Mutating an antibody Fv against an HMA domain-containing protein

Our target is an HMA domain-containing protein from Bifidobacteriaceae: MNTATLKLDTLTCPSCMLKIEAAARNVPGVDQDTVHVSFANSKVTFRFDEDLTDAQTVAHAIEKVGYPVLSTRTAAQR

Our starting Fv, numbered sequentially along each chain, is: VH: EVQLQQSGPELVKPGASVKMSCKASGYNITYFAMHWNKQSHGKSLEWIGYILAAKDLRGYNHKFKGKATLTVDKSSSTAYMDVRTLTSEDSAVYYCGREDPPPIDYWGQGTTLTVSS VL: DVLMTQTPLSLPVSLGDQASISCRSSQTLLGRSQNKSLEWYLQKPGQSPKLLIYKVSNRFSGVPDRFSGSGSGTDFTLKISRVEAEDLGVYYCFQRLKDQSTFGGGTKLEIK

Computed backbone of the complex, before any changes:
Amino acid sequence: MNTATLKLDTLTCPSCMLKIEAAARNVPGVDQDTVHVSFANSKVTFRFDEDLTDAQTVAHAIEKVGYPVLSTRTAAQR
Amino acid sequence: EVQLQQSGPELVKPGASVKMSCKASGYNITYFAMHWNKQSHGKSLEWIGYILAAKDLRGYNHKFKGKATLTVDKSSSTAYMDVRTLTSEDSAVYYCGREDPPPIDYWGQGTTLTVSS
Amino acid sequence: DVLMTQTPLSLPVSLGDQASISCRSSQTLLGRSQNKSLEWYLQKPGQSPKLLIYKVSNRFSGVPDRFSGSGSGTDFTLKISRVEAEDLGVYYCFQRLKDQSTFGGGTKLEIK
């Protein structure tokens, strides 16, 4: 599995974290227990199976629920 | 439907503490941040803070850190605010409000706190 | 901390007038993609506040279209095209930037 970090536009509502988490967890290939949203840093981190999905697919899912993704970064699993 | 029912008026002495409640019905209190606001008589609203029970996450206005403490009892669907070391400046109406991302869409009726010797 | 300055503090009007209420922030409320969390609330006499506008310009469900919000950066405006008696009360702007939220000082809309 690889790790992804998504930088979001500034988060201003704490309850929005739960919508973002749900959107990421709903993407097949995302390791649901690893999805983390940092409110203070406006970032999402997660692990994913690169055979099933990629960071851009998860970013698209998050944008569809109303939260712009400004950048993505992936790293090989360590 | 969605209702926020706040506890009744409080008359307390300076130096004491008070714990006021906000009972939520019509939704699951766990997944929506609850905001608390203060309004002294004839004054503007002041934001106190929020609690998001699902994340055990709290944010406070710097003015109210150490003064107010926010908790949620999920089993009774009730949010609480504890205000300590009361002075006459704490006399106000206190409102709870549900955050349905992003705005605060439902407000409780308010709890009047009077701090008097 | 972000300061929110509302002007005027009191706005006397006649029914049917247009009203304009200003809210100015001490810091820009824009994100990189211009997502903003500026809201407007009305508190009628003896009532709890009620949501009117969120995200600068979006009317909440049931809010009449005579209410409109606009603005960007540090300057935000609420306009009422034709004031009705039910519009009287105190208007508050509210911002959320990072983990600190701030109400403006309020603008009382009242009859001349």

Every structure and every change in binding here is computed rather than measured.

We begin with VH P102L and VL N35R/R96K. The proline has no stable partner, the asparagine grazes target D9 and P68, and the arginine rests against target T12 and C13. Computed binding goes down, so we keep the start as the parent sequence. VL K96 holds on to T12 but loses C13, and the other new side chains only brush the target. That loss may contribute, though we cannot separate the three mutations.

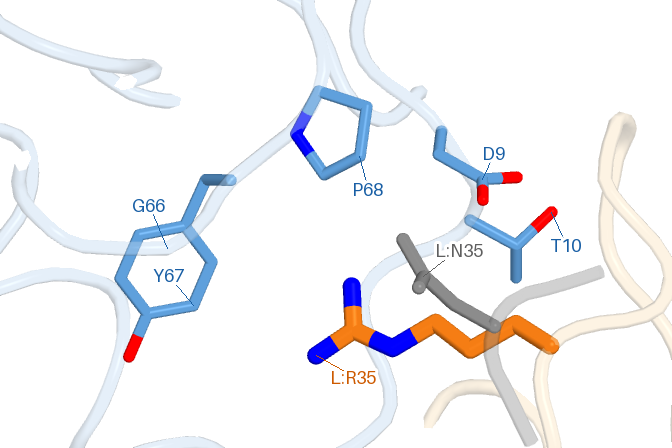
VL N35R near target D9, G66, Y67 and P68, with the old side chain gray, the new one orange and target residues blue. The close-ups each come from a single predicted structure, whose polar contacts are dashed; the description keeps to bonds found in a majority of the models.

Next, VL R96M changes only that arginine beside target T12 and C13. This mutant underperforms in silico. Methionine keeps T12 and trades C13 for target P14. Since a long nonpolar chain is not enough, arginine's guanidinium group probably matters.

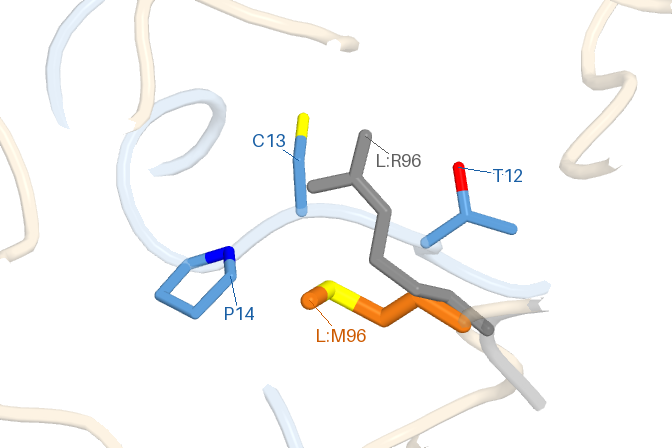
VL R96M beside target T12, C13 and P14.

Now consider VH A33S with VL G31K/N35K. The alanine's backbone hydrogen-bonds to target S15, and both VL residues lightly touch target D9. Computed binding goes down sharply. The complex cannot be placed reliably, so there are no contacts to explain why.

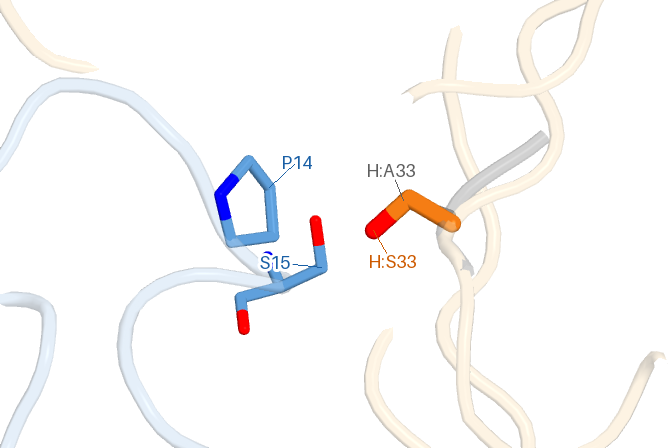
VH A33S with target P14 and S15.

VH A33G comes with VL S33R/K98S. Alongside the alanine's bond to target S15, the serine bonds to target D9 through both backbone and side chain, and the lysine skims target L11 and F39. The combination underperforms in silico. Both backbone bonds survive, and VL R33 gives up the side-chain bond while gaining a salt bridge to target E63 and packing against target P68 and L70. Added contacts evidently need not mean better predicted binding.

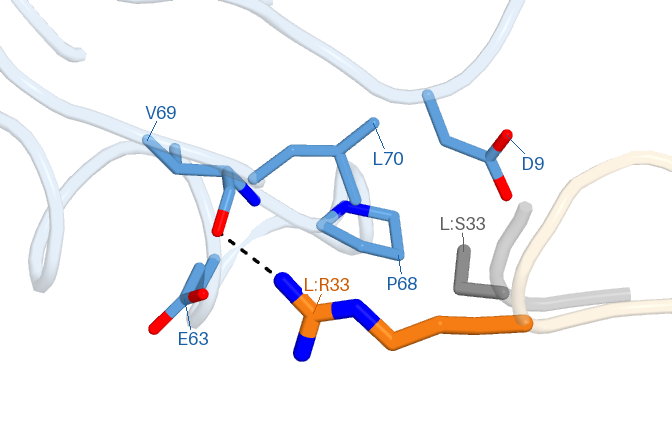
VL S33R among target D9, E63, P68 and L70.

Take VH Y31R with VL R32E/S33A. The tyrosine lies against target L18, the arginine against target L70, and the serine bonds to target D9. Computed binding goes up, and this becomes the parent sequence. The replacements keep L18 and L70, the backbones of VL E32 and A33 both bond to D9, and A33 nestles against D9 and target P68. VL N35 also gains a bond to the backbone of target T10. CDR-L1 may sit more snugly, but no single mutation can take the credit.

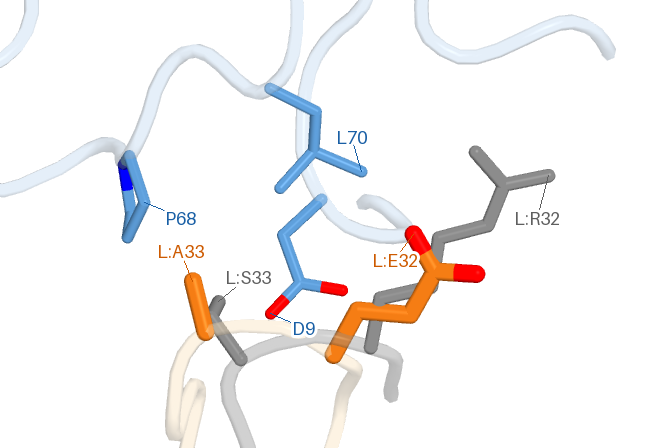
VL R32E/S33A with target D9, P68 and L70.

In the same loop, VL G31S replaces a glycine that just reaches target D9. The mutant outperforms the parent sequence in silico, and we carry it forward. Serine hydrogen-bonds to D9, and VL N35 now bonds to D9 through its side chain instead of its backbone. A small hydroxyl donor plausibly suits this acidic residue.

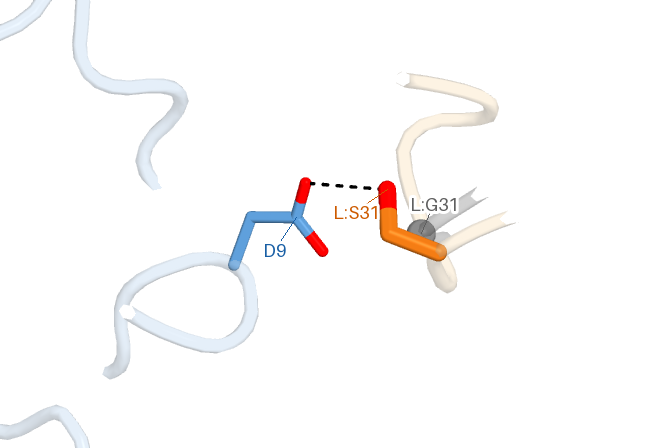
VL G31S next to target D9.

We turn to VH F32W/P101V with VL S31M. The phenylalanine grazes target S15, the proline lies across target C13, S15, C16 and K19, and the serine has its bond to target D9. Here computed binding goes down. Tryptophan adds no contact, valine loses K19, and methionine cannot make the D9 bond, which also disappears from VL N35. Losses in either loop could be responsible.

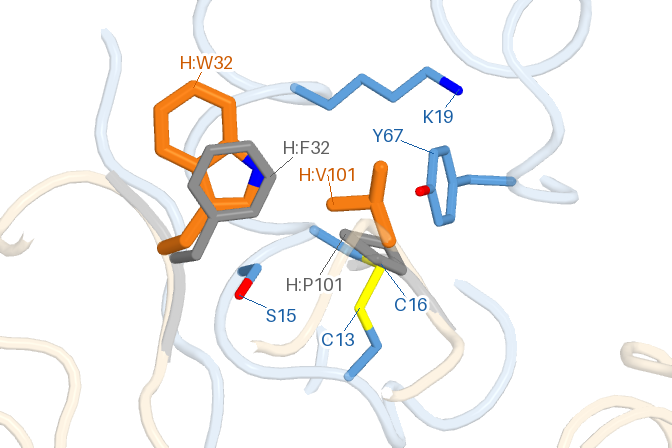
VH F32W/P101V with target C13, S15, C16 and K19.

Another mutant joins VH R31Y/E99D to VL K98Y. The arginine contacts target L18, the glutamate covers target C13 to S15 and hydrogen-bonds to the side chain and backbone of S15, and the lysine makes only glancing contacts. In silico, it underperforms. VH Y31 still meets L18 and VL Y98 finds no lasting partner, while VH D99 retains only its own backbone's bond to S15. Aspartate keeps the charge but is probably too short.

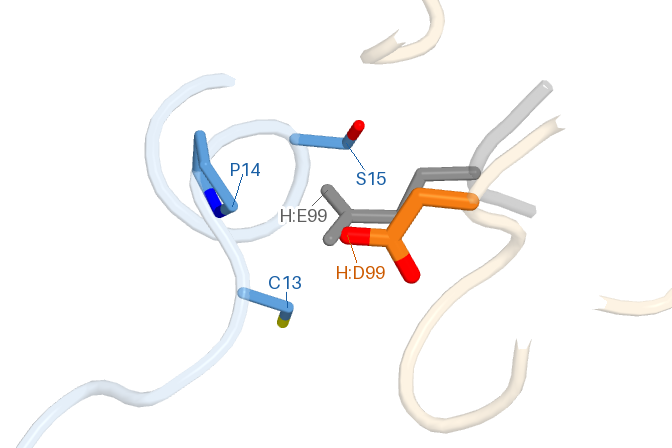
VH E99D facing target C13, P14 and S15.

VL K36T changes a lysine with no consistent target contact. Computed binding goes up, so threonine joins the parent sequence. It has no consistent contact either, but VL S37 gains a hydrogen bond to target T12, VH P102 meets target C13, and VH L57 meets target F39, while VH K55 leaves target M17. The effect looks indirect, perhaps acting through the shape of CDR-L1.

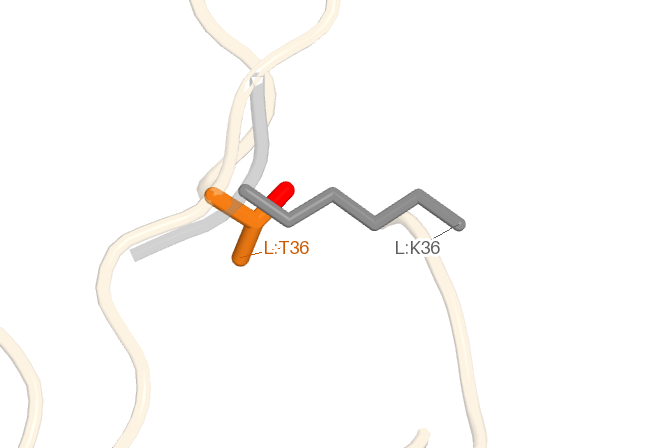
VL K36T, with no target residue close enough to draw.

What about VH F32H/K55Y with VL S31D? The phenylalanine brushes target S15, and the serine bonds to target D9. The lysine lies on target L18 and forms a salt bridge with target E21, close to the like charge of target R25. This mutant underperforms in silico by a wide margin. VH Y55 packs against target M17 and L18 and bonds to E21, but VL D31 disengages and VL E32 loses its backbone bond to D9. Repulsion between the new aspartate and D9 is a likely cause.

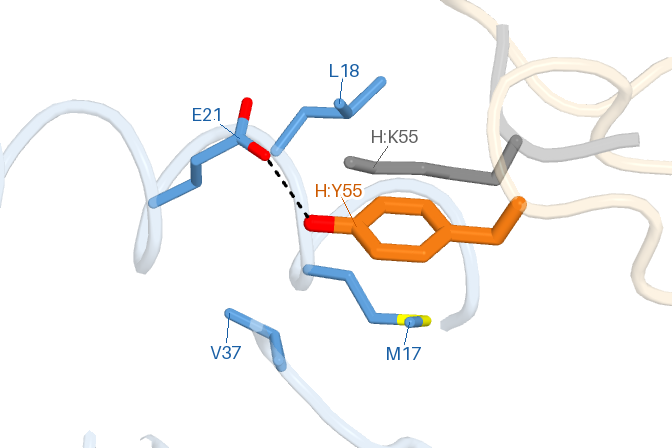
VH K55Y near target M17, L18 and E21.

VH L57M replaces a leucine resting on target M17 and F39. Computed binding is essentially unchanged, and leucine stays. Methionine touches the same residues, suggesting that either hydrophobic chain has enough reach.

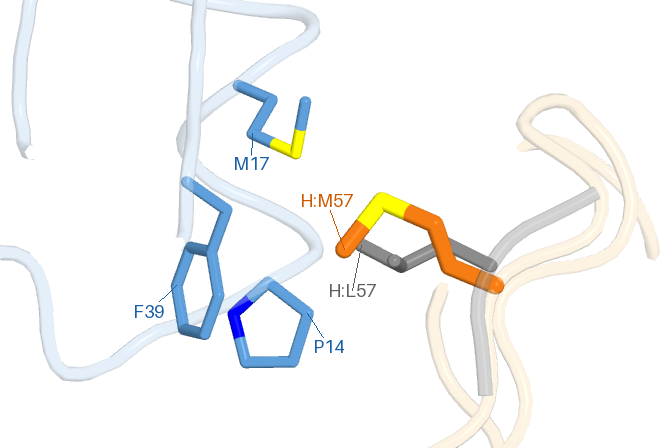
VH L57M with target P14, M17 and F39.

Then comes VH A54N/L57V/E99R. The alanine touches target L18, the leucine target M17 and F39, and the glutamate holds target S15. Computed binding goes down steeply. The binding pose moves, and although asparagine keeps L18, valine scarcely reaches M17 and arginine has no stable contact. Other VH contacts with target P14, S15 and L18 vanish too. Losing the glutamate's hydrogen bonds is a plausible cause, though it is not isolated here.

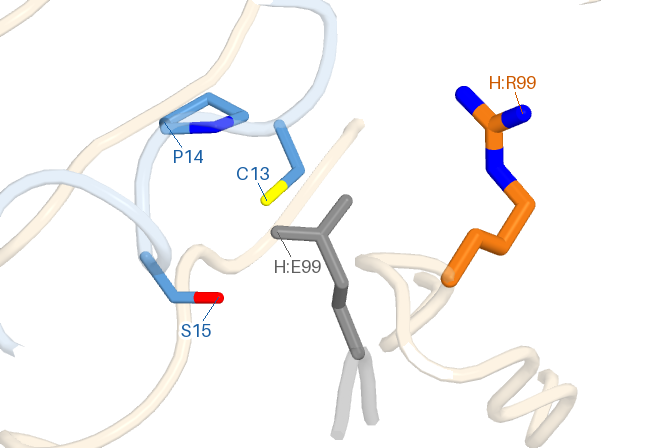
VH E99R with target C13, P14 and S15.

VL R96Q alters an arginine that by now only skims target T12 and C13. The glutamine mutant underperforms in silico. It bonds to the backbone of T12, but VL S37 loses its own bond to T12 and VH P102 loses C13. Arginine may support those neighbors in a way its light contacts do not reveal.

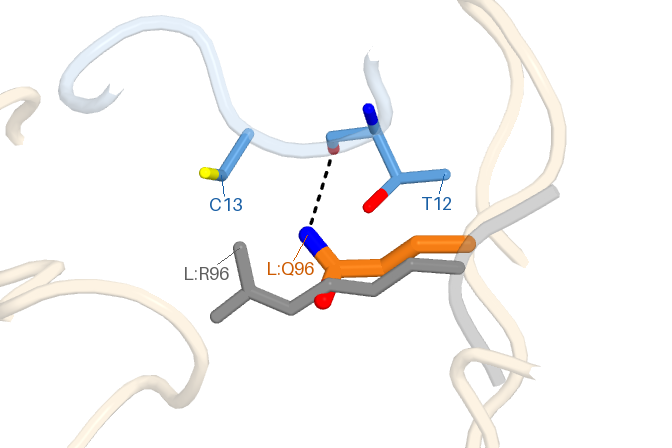
VL R96Q beside target T12 and C13.

With VH L52R, we replace a leucine seated against target P14. Computed binding goes down a long way, and no trustworthy pose emerges. We can only infer that a long, charged side chain fits poorly against this nonpolar spot.

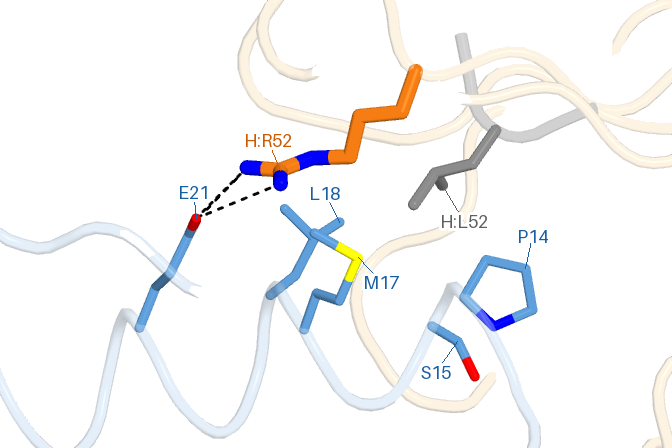
VH L52R near target P14, M17 and L18.

Now take VH F32H/A54Y/K55Y. The phenylalanine grazes target S15, the alanine and lysine both touch target L18, and the lysine pairs with target E21. This mutant outperforms the parent sequence in silico and replaces it. VH H32 still only grazes S15, while VH Y54 and L52 lie against L18. VH Y55 spreads over target M17, L18 and E21, hydrogen-bonding to E21 and the M17 backbone. Aromatic coverage of this helix, with no positive charge beside target R25, probably helps. VH F32H/K55Y also appears in the earlier mutant carrying VL S31D, which adds to the suspicion on that aspartate, although VH A54Y differs too.

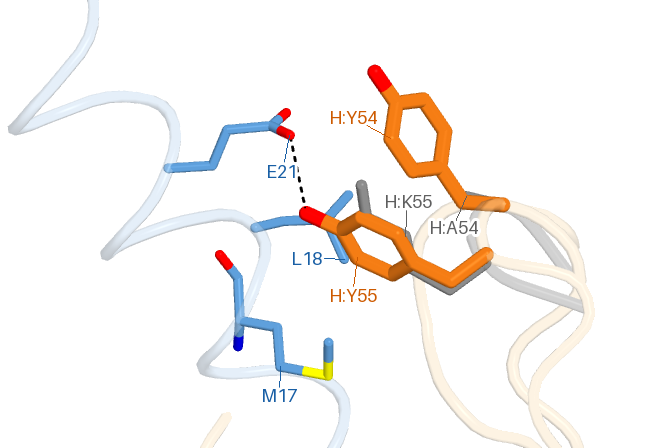
VH A54Y/K55Y with target M17, L18 and E21.

That mutant is the best overall, with a confidently modelled interface and computed binding far above the start. It carries VH Y31R/F32H/A54Y/K55Y and VL G31S/R32E/S33A/K36T: VH: EVQLQQSGPELVKPGASVKMSCKASGYNITRHAMHWNKQSHGKSLEWIGYILAYYDLRGYNHKFKGKATLTVDKSSSTAYMDVRTLTSEDSAVYYCGREDPPPIDYWGQGTTLTVSS VL: DVLMTQTPLSLPVSLGDQASISCRSSQTLLSEAQNTSLEWYLQKPGQSPKLLIYKVSNRFSGVPDRFSGSGSGTDFTLKISRVEAEDLGVYYCFQRLKDQSTFGGGTKLEIK

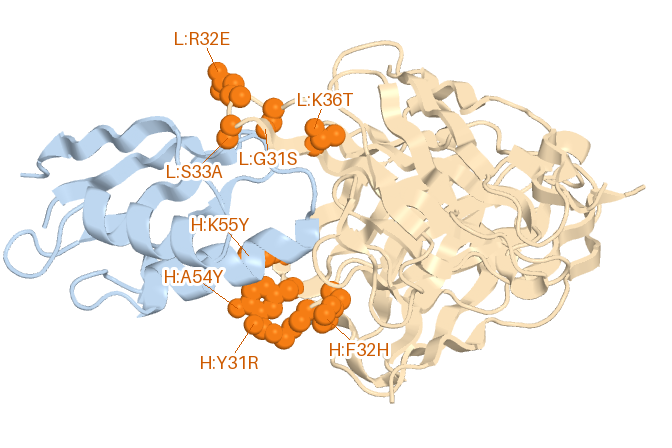
The whole final complex, with the target pale blue, the binder pale orange and side chains that differ from the start as orange spheres.

So what does this target want? Around target D9, the predictions favor a small neutral hydrogen-bond donor at VL 31, supported by VL N35 and the backbones of VL E32 and A33. Near target T12, they favor keeping VL S37 and R96, with threonine at VL 36 apparently helping indirectly. Of the retained mutations, only VL G31S and K36T show their benefit alone.

From target C13 to K19, they favor glutamate at VH 99 to reach S15 and proline at VH 101 to lie along the surface. Target P14, M17 and L18 appear to suit nonpolar and aromatic partners: VH Y50, L52 and Y54, leucine or methionine at VH 57, and VH Y55, which also bonds to target E21.

The predictions argue directly against arginine at VH 52 and methionine or glutamine at VL 96. Less certainly, because the evidence comes from combined mutations, they argue against replacing VH A33 or P101, shortening VH E99 or reversing its charge, and putting a charged or bulky side chain at VL 31.